Student: The target is ribokinase from Thermophagus xiamenensis.

Target sequence: MLSKSNFEGYDILHVEGYLVQNHELLETILKLAKAAGLRVSLDLASYNVVEDNLDFLHDMVRNYVDIVFANEEEAKAFTGKEPEEALNDIAAITDIAIVKVGSKGSMVKQGETTTFVSPIKARSVDTTGAGDLYASGFLYGLANGLDFEKAGYIGSLLSGTVIEVVGAKFGEDKWQEILKKVKTL

Starting minibinder: MKLKFPFKIEKGEDFYIIREKFNGSIRILFFMSSENTSEEAIERYRKVLELFAKDIERFIEED

Structure prediction before any mutation:
């Protein structure tokens, strides 16, 4: 049984969007996290899941979600609009909105400020968990004081880099390459 | 540098929780759908997060 104590001691809750299919569970998780003082992040699920749960998802995001991640199709399902306008609508009801636009990178909006994050060269993105890996990299960067461009680079790297070699860590050369790119922006 | 971010997977009725302890400024809870995520996939995700958490700390410290 989940309670507020399960969330205490943490700074951020990240929720996979497929959980929206369980309305009672999602609302419980979001309420407990907010009551415990966490920032709440939600990655939107597929187009069909967003569409099938649209009114509920709108309510949850407006009331409990601080950070939303979406790809183009999910953002369109959520707002009915193309990526730039969708970003504006989502950012109007959250603290930070992120819309991933594939090979063009991503757009991050907070308040009136939009940051365009360039794509990085990476191997193919594994569809299994790739969106949540992007969010994880972004959230770690953000929470540790990195700007949106650096956080987005980290998210892109995590989602696009070799998941099949989990037993191998990021090479020092690869990591230094990322740091070099971030420092030259 | 000692690994500071052990991640644990907890299984609930309709979800997985990945708990992260972070020596630093953030601690993130991840809730994942058990219906849309296999046990193998969630374990792979945990391992990637552990490797990344160590590398992000280096990144922050070097700035």
């Amino acid at each position: 049984m989940l309670s507020k104590s399960n969330f205490e001691g943490y700074d951020i809750l990240h929720v996979e969007g497929y959980l929206v299919q369980n309305h009672e569970l999602l609302e419980t998780i979001l309420k407990l996290a907010k009551a415990a003082g966490l920032r709440v992040s939600l990655d939107l699920a597929s187009y069909n899941v967003v569409e099938d749960n649209l009114d509920f998802l709108h309510d949850m995001v407006r009331n409990y979600v601080d950070i939303v991640f979406a790809n183009e199709e999910e953002a369109k399902a959520f707002t009915g609009k193309e990526p730039e306008e969708a970003l504006n609508d989502i950012a109007a009801i959250t603290d930070i909105a992120i819309v991933k636009v594939g090979s063009k990178g991503s757009m991050v909006k907070q308040g009136e400020t939009t940051t365009f994050v360039s794509p990085i060269k990476a191997r193919s993105v594994d569809t299994t968990g790739a969106g949540d890996l992007y969010a994880s990299g972004f959230l770690y960067g953000l929470a540790n004081g990195l700007d949106f461009e650096k956080a987005g680079y980290i998210g892109s790297l995590l989602s696009g880099t070799v998941i099949e070699v989990v037993g191998a860590k990021f090479g020092e050369d690869k990591w230094q390459e990322i740091l070099k790119k971030v420092k030259t922006l | 540098m000692k690994l500071k971010f052990p991640f644990k997977i907890e299984k609930g009725e309709d979800f997985y929780i990945i708990r992260e302890k972070f020596n630093g400024s953030i601690r993130i809870l991840f809730f994942m759908s058990s219906e849309n995520t296999s046990e193998e996939a969630i374990e792979r995700y945990r391992k990637v997060l552990e490797l990344f958490a160590k590398d992000i700390e280096r990144f922050i410290e070097e700035d």

All structures and binding outcomes here come from computation, not measurement.

Which way does binding move when the binder's phenylalanine 31 changes to glutamate?

Tutor: Downward: predicted binding deteriorates. Phe31, on the binder's second strand, pairs its backbone with target His14 and Glu16 and rests its ring against Leu2, Phe7, Leu13 and Ile29. The mutant has no reliable pose, plausibly because a charge is costly in that oily pocket. The start remains the working design.

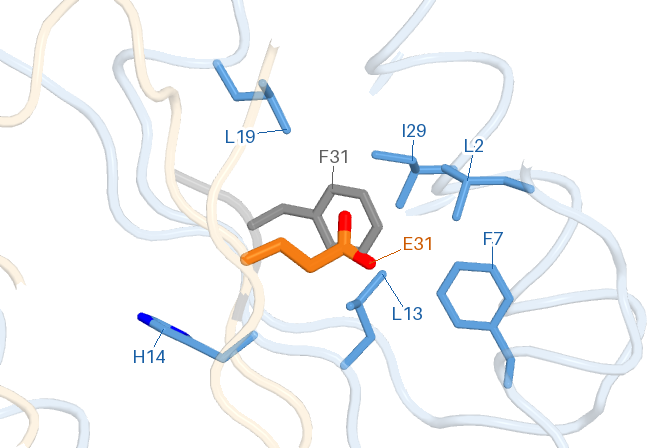
Phenylalanine 31 to glutamate, with the old side chain gray, the new one orange, and target residues including Leu2, Phe7, Leu13 and Ile29 blue. Each close-up shows one of several predicted models, with close polar atoms joined by dashes; the text goes by what most predictions agree on, which may be fewer bonds.

Student: What do leucine 29 to alanine and phenylalanine 31 to tyrosine together do to the interaction?

Tutor: They are predicted to loosen it, so neither stays. Binder Leu29 lies against target Phe7, Tyr10 and Leu13. Alanine shortens that side chain, while tyrosine adds a hydroxyl beside the oily pocket. With no dependable pose, either swap could be responsible.

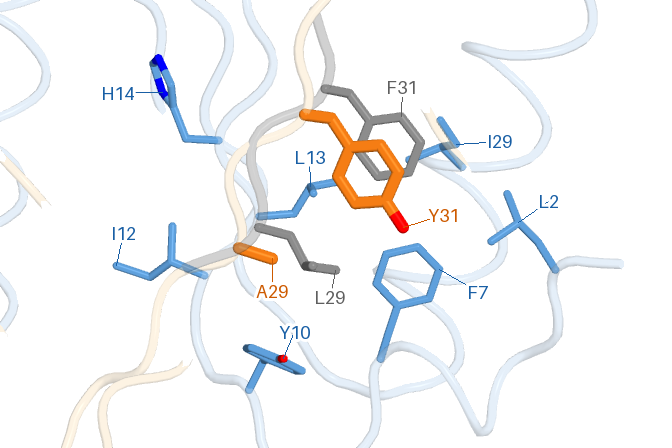
Leucine 29 to alanine and phenylalanine 31 to tyrosine, with target Phe7, Tyr10, Leu13 and Ile29.

Student: What is expected of isoleucine 26 to threonine, relative to the working design?

Tutor: Binding is predicted to improve, and the swap is kept. Ile26, on the binder's second strand, touches target Tyr140 and Ala143. Threonine has no steady partner, but binder Glu20 gains a backbone hydrogen bond to target Tyr10. Perhaps the smaller residue lets the strands settle differently.

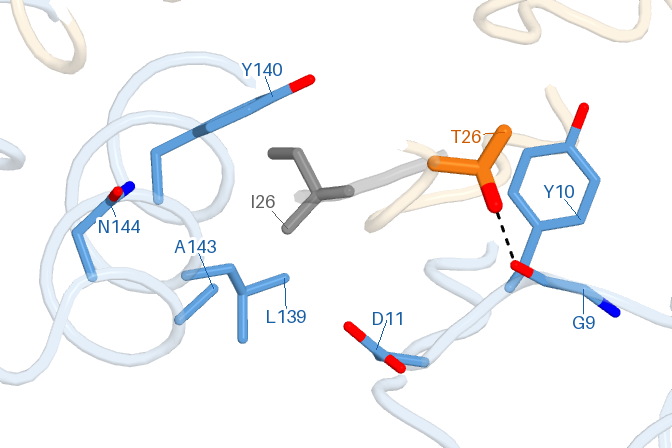
Isoleucine 26 to threonine, with target Tyr10, Tyr140, Ala143 and Asn144.

Student: Tell me what phenylalanine 31 to asparagine with glutamate 35 to isoleucine does to affinity.

Tutor: It lowers predicted affinity sharply, and both are dropped. No trustworthy pose emerges. Binder Glu35 is a loop residue without a lasting contact, so losing the Phe31 ring is the likelier cause, though the swaps aren't separated.

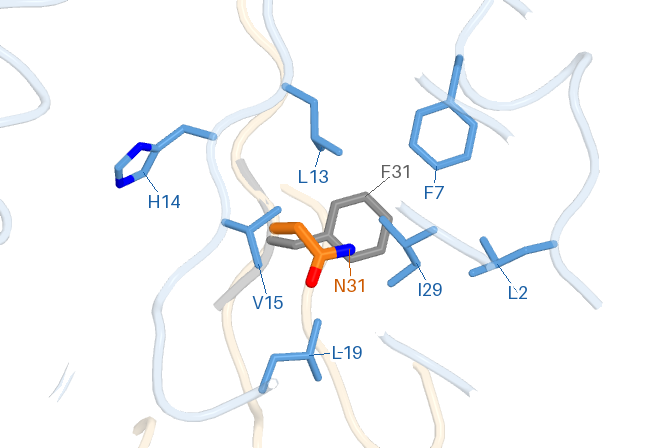
Phenylalanine 31 to asparagine, with target Leu2, Phe7, Leu13 and Ile29.

Student: Which way does binding go with phenylalanine 15 to tyrosine, glycine 24 to aspartate, threonine 37 to tyrosine and aspartate 63 to asparagine?

Tutor: Upward: modelled binding improves, and all four carry forward. In a binder loop, Thr37 only grazes target Glu16, whereas Tyr37 lies against Glu16, Thr128 and Gly129 and hydrogen-bonds to Asp132. Binder Tyr15 keeps the contacts with target Leu2 and Leu25, position 24 still has no steady partner, and binder Asn63 meets target Lys150. Tyr37's longer reach is a tempting explanation, but no swap can be credited alone.

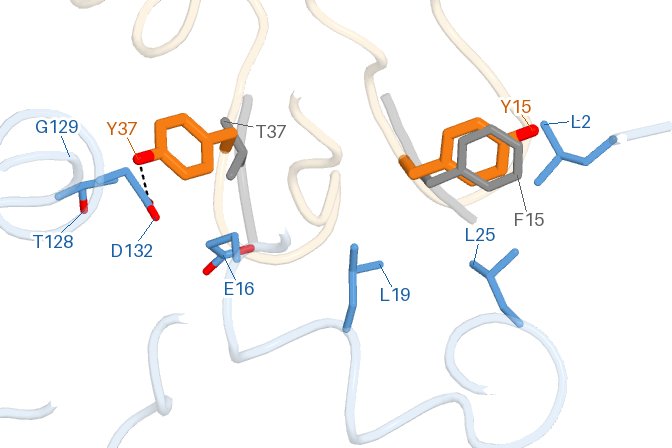
Phenylalanine 15 to tyrosine and threonine 37 to tyrosine, with target Leu2, Glu16, Leu25, Thr128 and Asp132.

Student: What does methionine 1 to leucine do to the interaction?

Tutor: Nothing notable; it is predicted to hold, and methionine stays. Binder Met1 just brushes target Asn144, and leucine makes no lasting contact, so this terminus seems to contribute little.

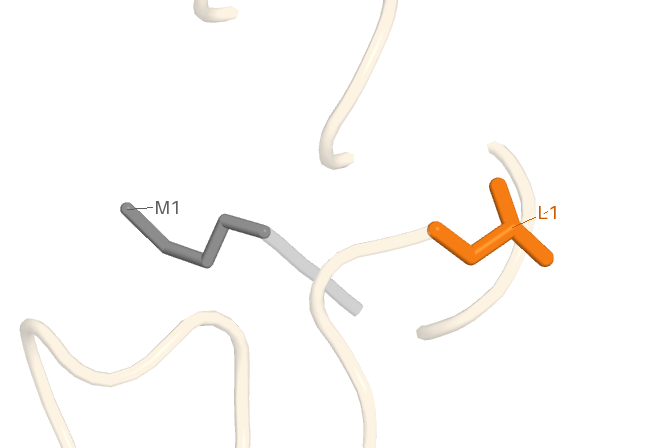
Methionine 1 to leucine, with the old binder laid onto the new pose and no target residue near enough to draw.

Student: How should tyrosine 45 to phenylalanine compare with the working design?

Tutor: It is expected to bind better, and is adopted. On the binder's helix, either ring sits against target Asp132 and Leu133, so the contacts don't explain the gain. The hydrogen bonds Tyr45 makes in the starting design are already absent, so shedding an unpaired hydroxyl may make burial easier.

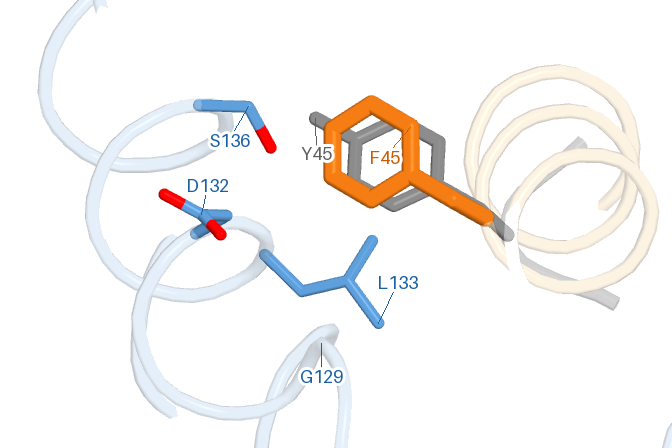
Tyrosine 45 to phenylalanine, with target Gly129, Asp132, Leu133 and Ser136.

Student: What does isoleucine 28 to proline do to affinity?

Tutor: It lowers computed affinity greatly, so isoleucine stays. Binder Ile28 nestles against target Ile12, Leu139 and Tyr140. The pose shifts in the mutant, with proline meeting target Phe7 and Leu13 instead, and binder Arg19 letting go of target Tyr10. Proline restricts the backbone and lacks an amide hydrogen, which probably distorts the pairing strand.

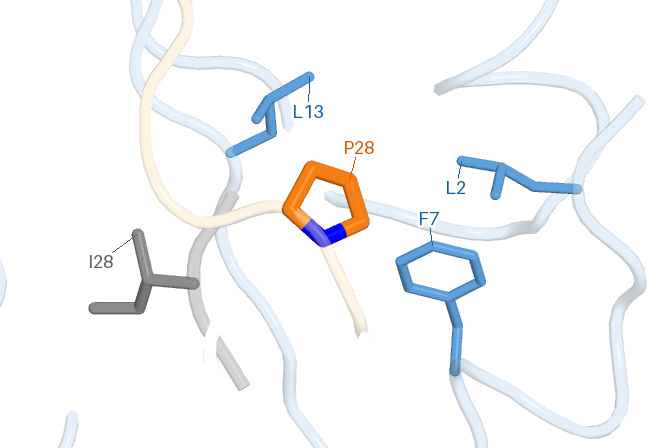
Isoleucine 28 to proline, with the old binder laid onto the new pose beside target Leu2, Phe7 and Leu13.

Student: In which direction do lysine 47 to phenylalanine and phenylalanine 52 to alanine take binding?

Tutor: Downward in the prediction, and neither helix swap is kept. Binder Lys47 forms a salt bridge with target Glu172, while its replacement finds no steady partner. Binder Phe52 touches target Leu157, Leu158, Thr161 and Val182, but alanine reaches only Leu158. Either loss could matter.

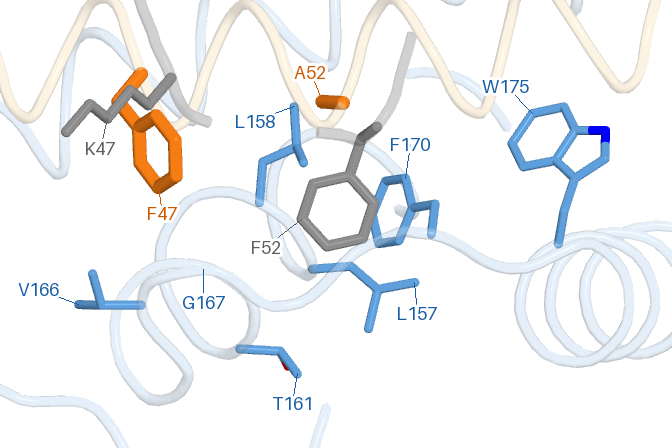
Lysine 47 to phenylalanine and phenylalanine 52 to alanine, with target Leu157, Leu158, Thr161 and Trp175.

Student: How does tyrosine 15 to arginine affect the interaction?

Tutor: The modelled interaction holds about steady, and tyrosine remains. On the binder's first strand, arginine loses target Leu2 but keeps Leu25, perhaps through its hydrocarbon stem. A ring seems optional here.

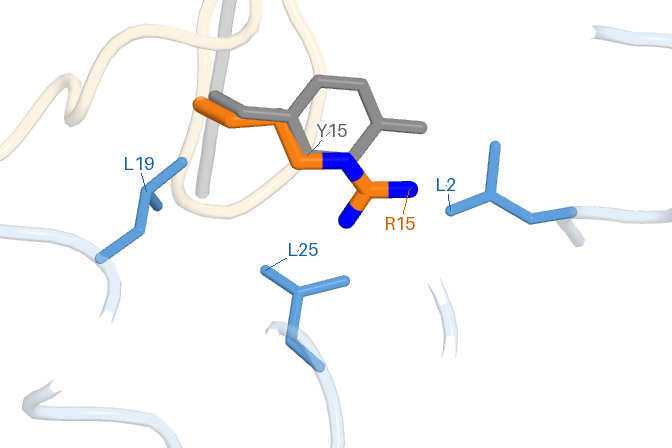
Tyrosine 15 to arginine, with target Leu2, Leu19 and Leu25.

Student: What is the expected outcome of arginine 44 to histidine?

Tutor: Predicted binding is comparable, and the working design is unchanged. Arg44, on the binder's helix, leans on target Phe170 and Trp175, while histidine has no stable contact. That packing apparently adds little.

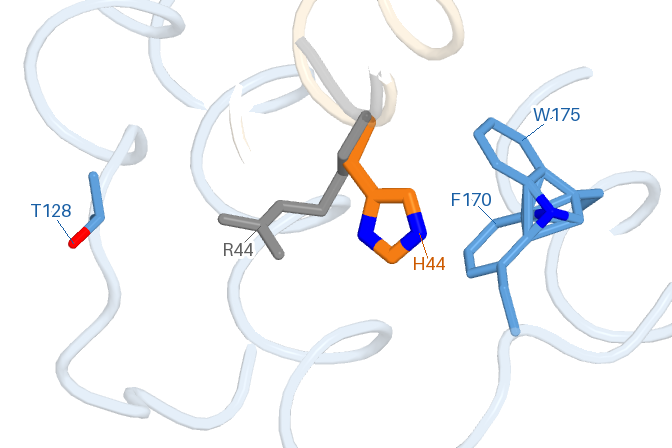
Arginine 44 to histidine, with target Thr128, Phe170 and Trp175.

Student: What happens to affinity with aspartate 14 to asparagine and phenylalanine 31 to tryptophan?

Tutor: Predicted affinity falls, and both are set aside. Binder Trp31 retains the pocket contacts and backbone pairing, and even adds target Leu19. However, binder Asn14 loses aspartate's hydrogen bond to target Asn22 and only skims Leu19, and binder Tyr15 loses target Leu2. The larger ring may crowd the pocket, or the missing bond may be responsible.

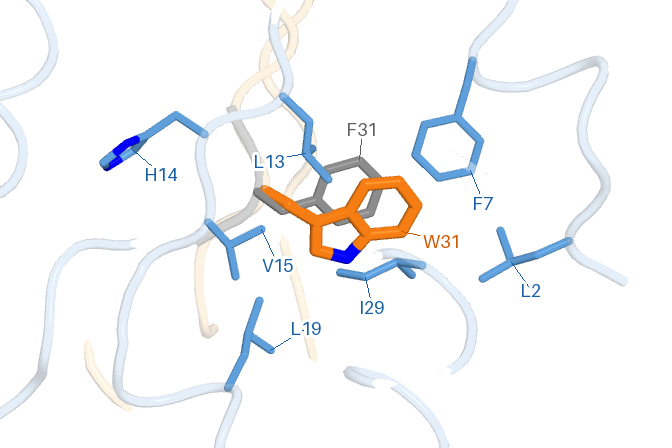
Phenylalanine 31 to tryptophan, with target Leu2, Phe7, Leu13, Leu19 and Ile29.

Student: Which way does leucine 29 to glycine move binding?

Tutor: Downward: computed binding weakens, so leucine is retained. Glycine preserves the backbone hydrogen bonds to target Ile12 and His14, but has no side chain to cover Phe7, Tyr10 and Leu13. This suggests that packing matters on top of strand pairing, though glycine's flexibility may also cost something.

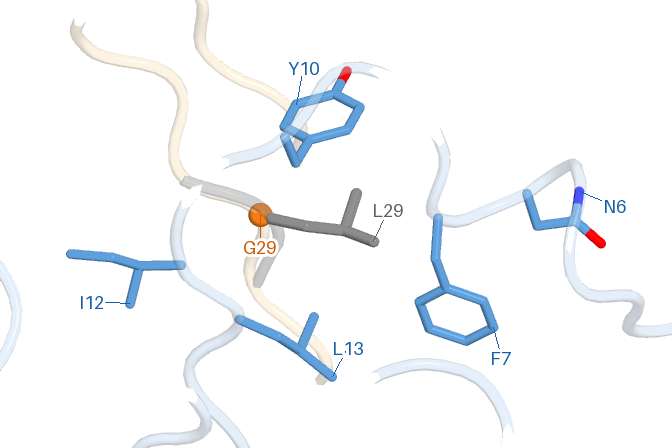
Leucine 29 to glycine, with target Phe7, Tyr10, Ile12 and Leu13.

Student: What do aspartate 14 to glutamine, leucine 29 to glutamine, phenylalanine 30 to serine and serine 33 to arginine do to the interaction?

Tutor: They are predicted to loosen it severely, and the mutant is discarded. In the working design, binder Asp14 bonds to target Asn22, binder Leu29 covers its hydrophobic patch, and binder Phe30 meets target His14 and Ser136. Binder Ser33 fits against target Tyr18 and Leu19, with a backbone hydrogen bond to Glu16. The mutant cannot be placed reliably. Making the strand polar while adding a bulky charge probably disrupts it, but each swap's share is unknown.

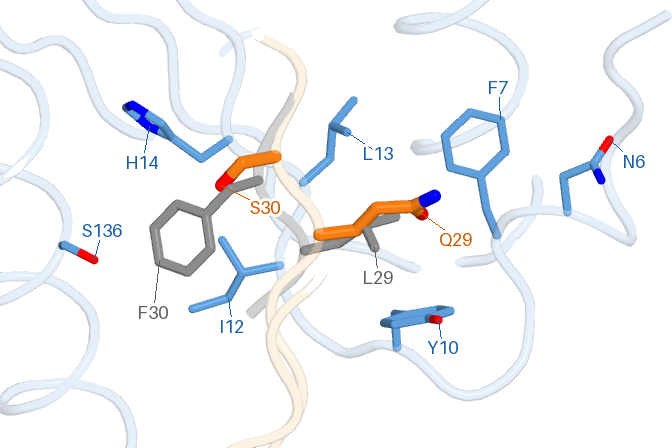
Leucine 29 to glutamine and phenylalanine 30 to serine, with target Phe7, Tyr10, His14 and Ser136.

Student: How should asparagine 36 to leucine with phenylalanine 59 to valine compare with the working design?

Tutor: Binding is expected to improve, and both are kept. In the binder's loop, Leu36 gives up asparagine's hydrogen bond to target Glu16, still touches Glu16 and Tyr18, and adds Thr128. On the helix, binder Phe59 contacts target Leu146, Lys150, Tyr153 and Ile154, whereas valine meets Leu179 and Lys183. The pose shifts too, bringing binder Leu3 against target Gly9 and Tyr10, so the gain may reflect the overall fit.

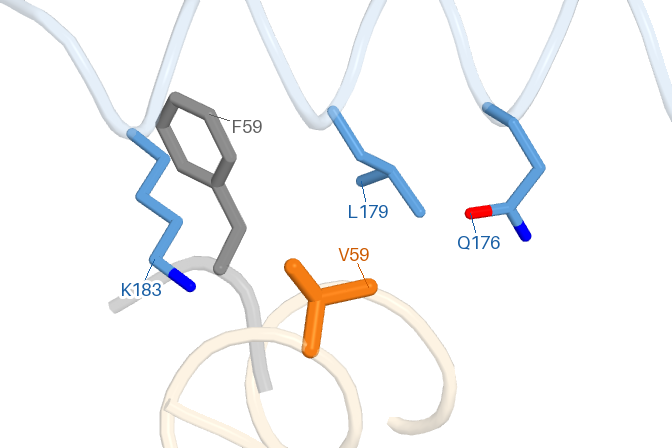
Phenylalanine 59 to valine, with the old binder laid onto the new pose beside target Gln176, Leu179 and Lys183.

Student: Which design is best overall?

Tutor: That mutant, which has a confidently modelled interface and is predicted to bind far better than the start. It carries Tyr15, Asp24, Thr26, Leu36, Tyr37, Phe45, Val59 and Asn63.

Final sequence: MKLKFPFKIEKGEDYYIIREKFNDSTRILFFMSSELYSEEAIERFRKVLELFAKDIERVIEEN

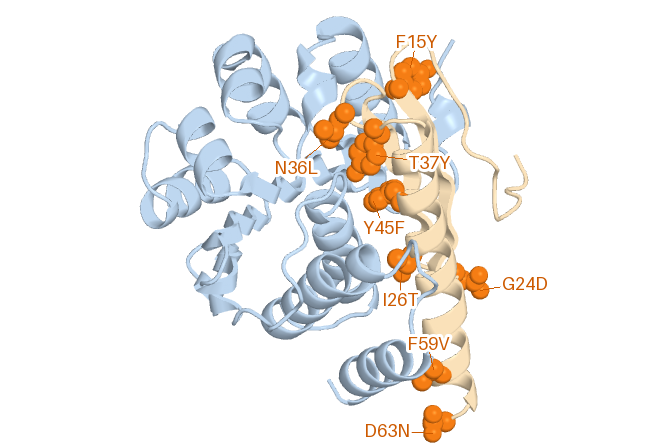
The final complex, with the target pale blue, the binder pale orange, and side chains that differ from the start as orange spheres.

Student: What does this target want from a binder?

Tutor: The predictions favor a binder strand, residues 27 to 33, paired along target Asp11 to Glu16 and bearing hydrophobic side chains. Ile28, Leu29 and Phe31 have the clearest support, since each fares worse when replaced alone.

On the binder's helix, they favor phenylalanine over tyrosine at 45, against target Asp132 and Leu133. Evidence from combined swaps also points, less firmly, to a large hydrophobe at 52, valine at 59, and leucine and tyrosine at loop positions 36 and 37. Threonine suits binder position 26, while 1, 15 and 44 tolerate the replacements tried.

The predictions argue against proline in the pairing strand, stripping the side chain from 29, and charge at 31, where polar or bulkier residues are also suspect.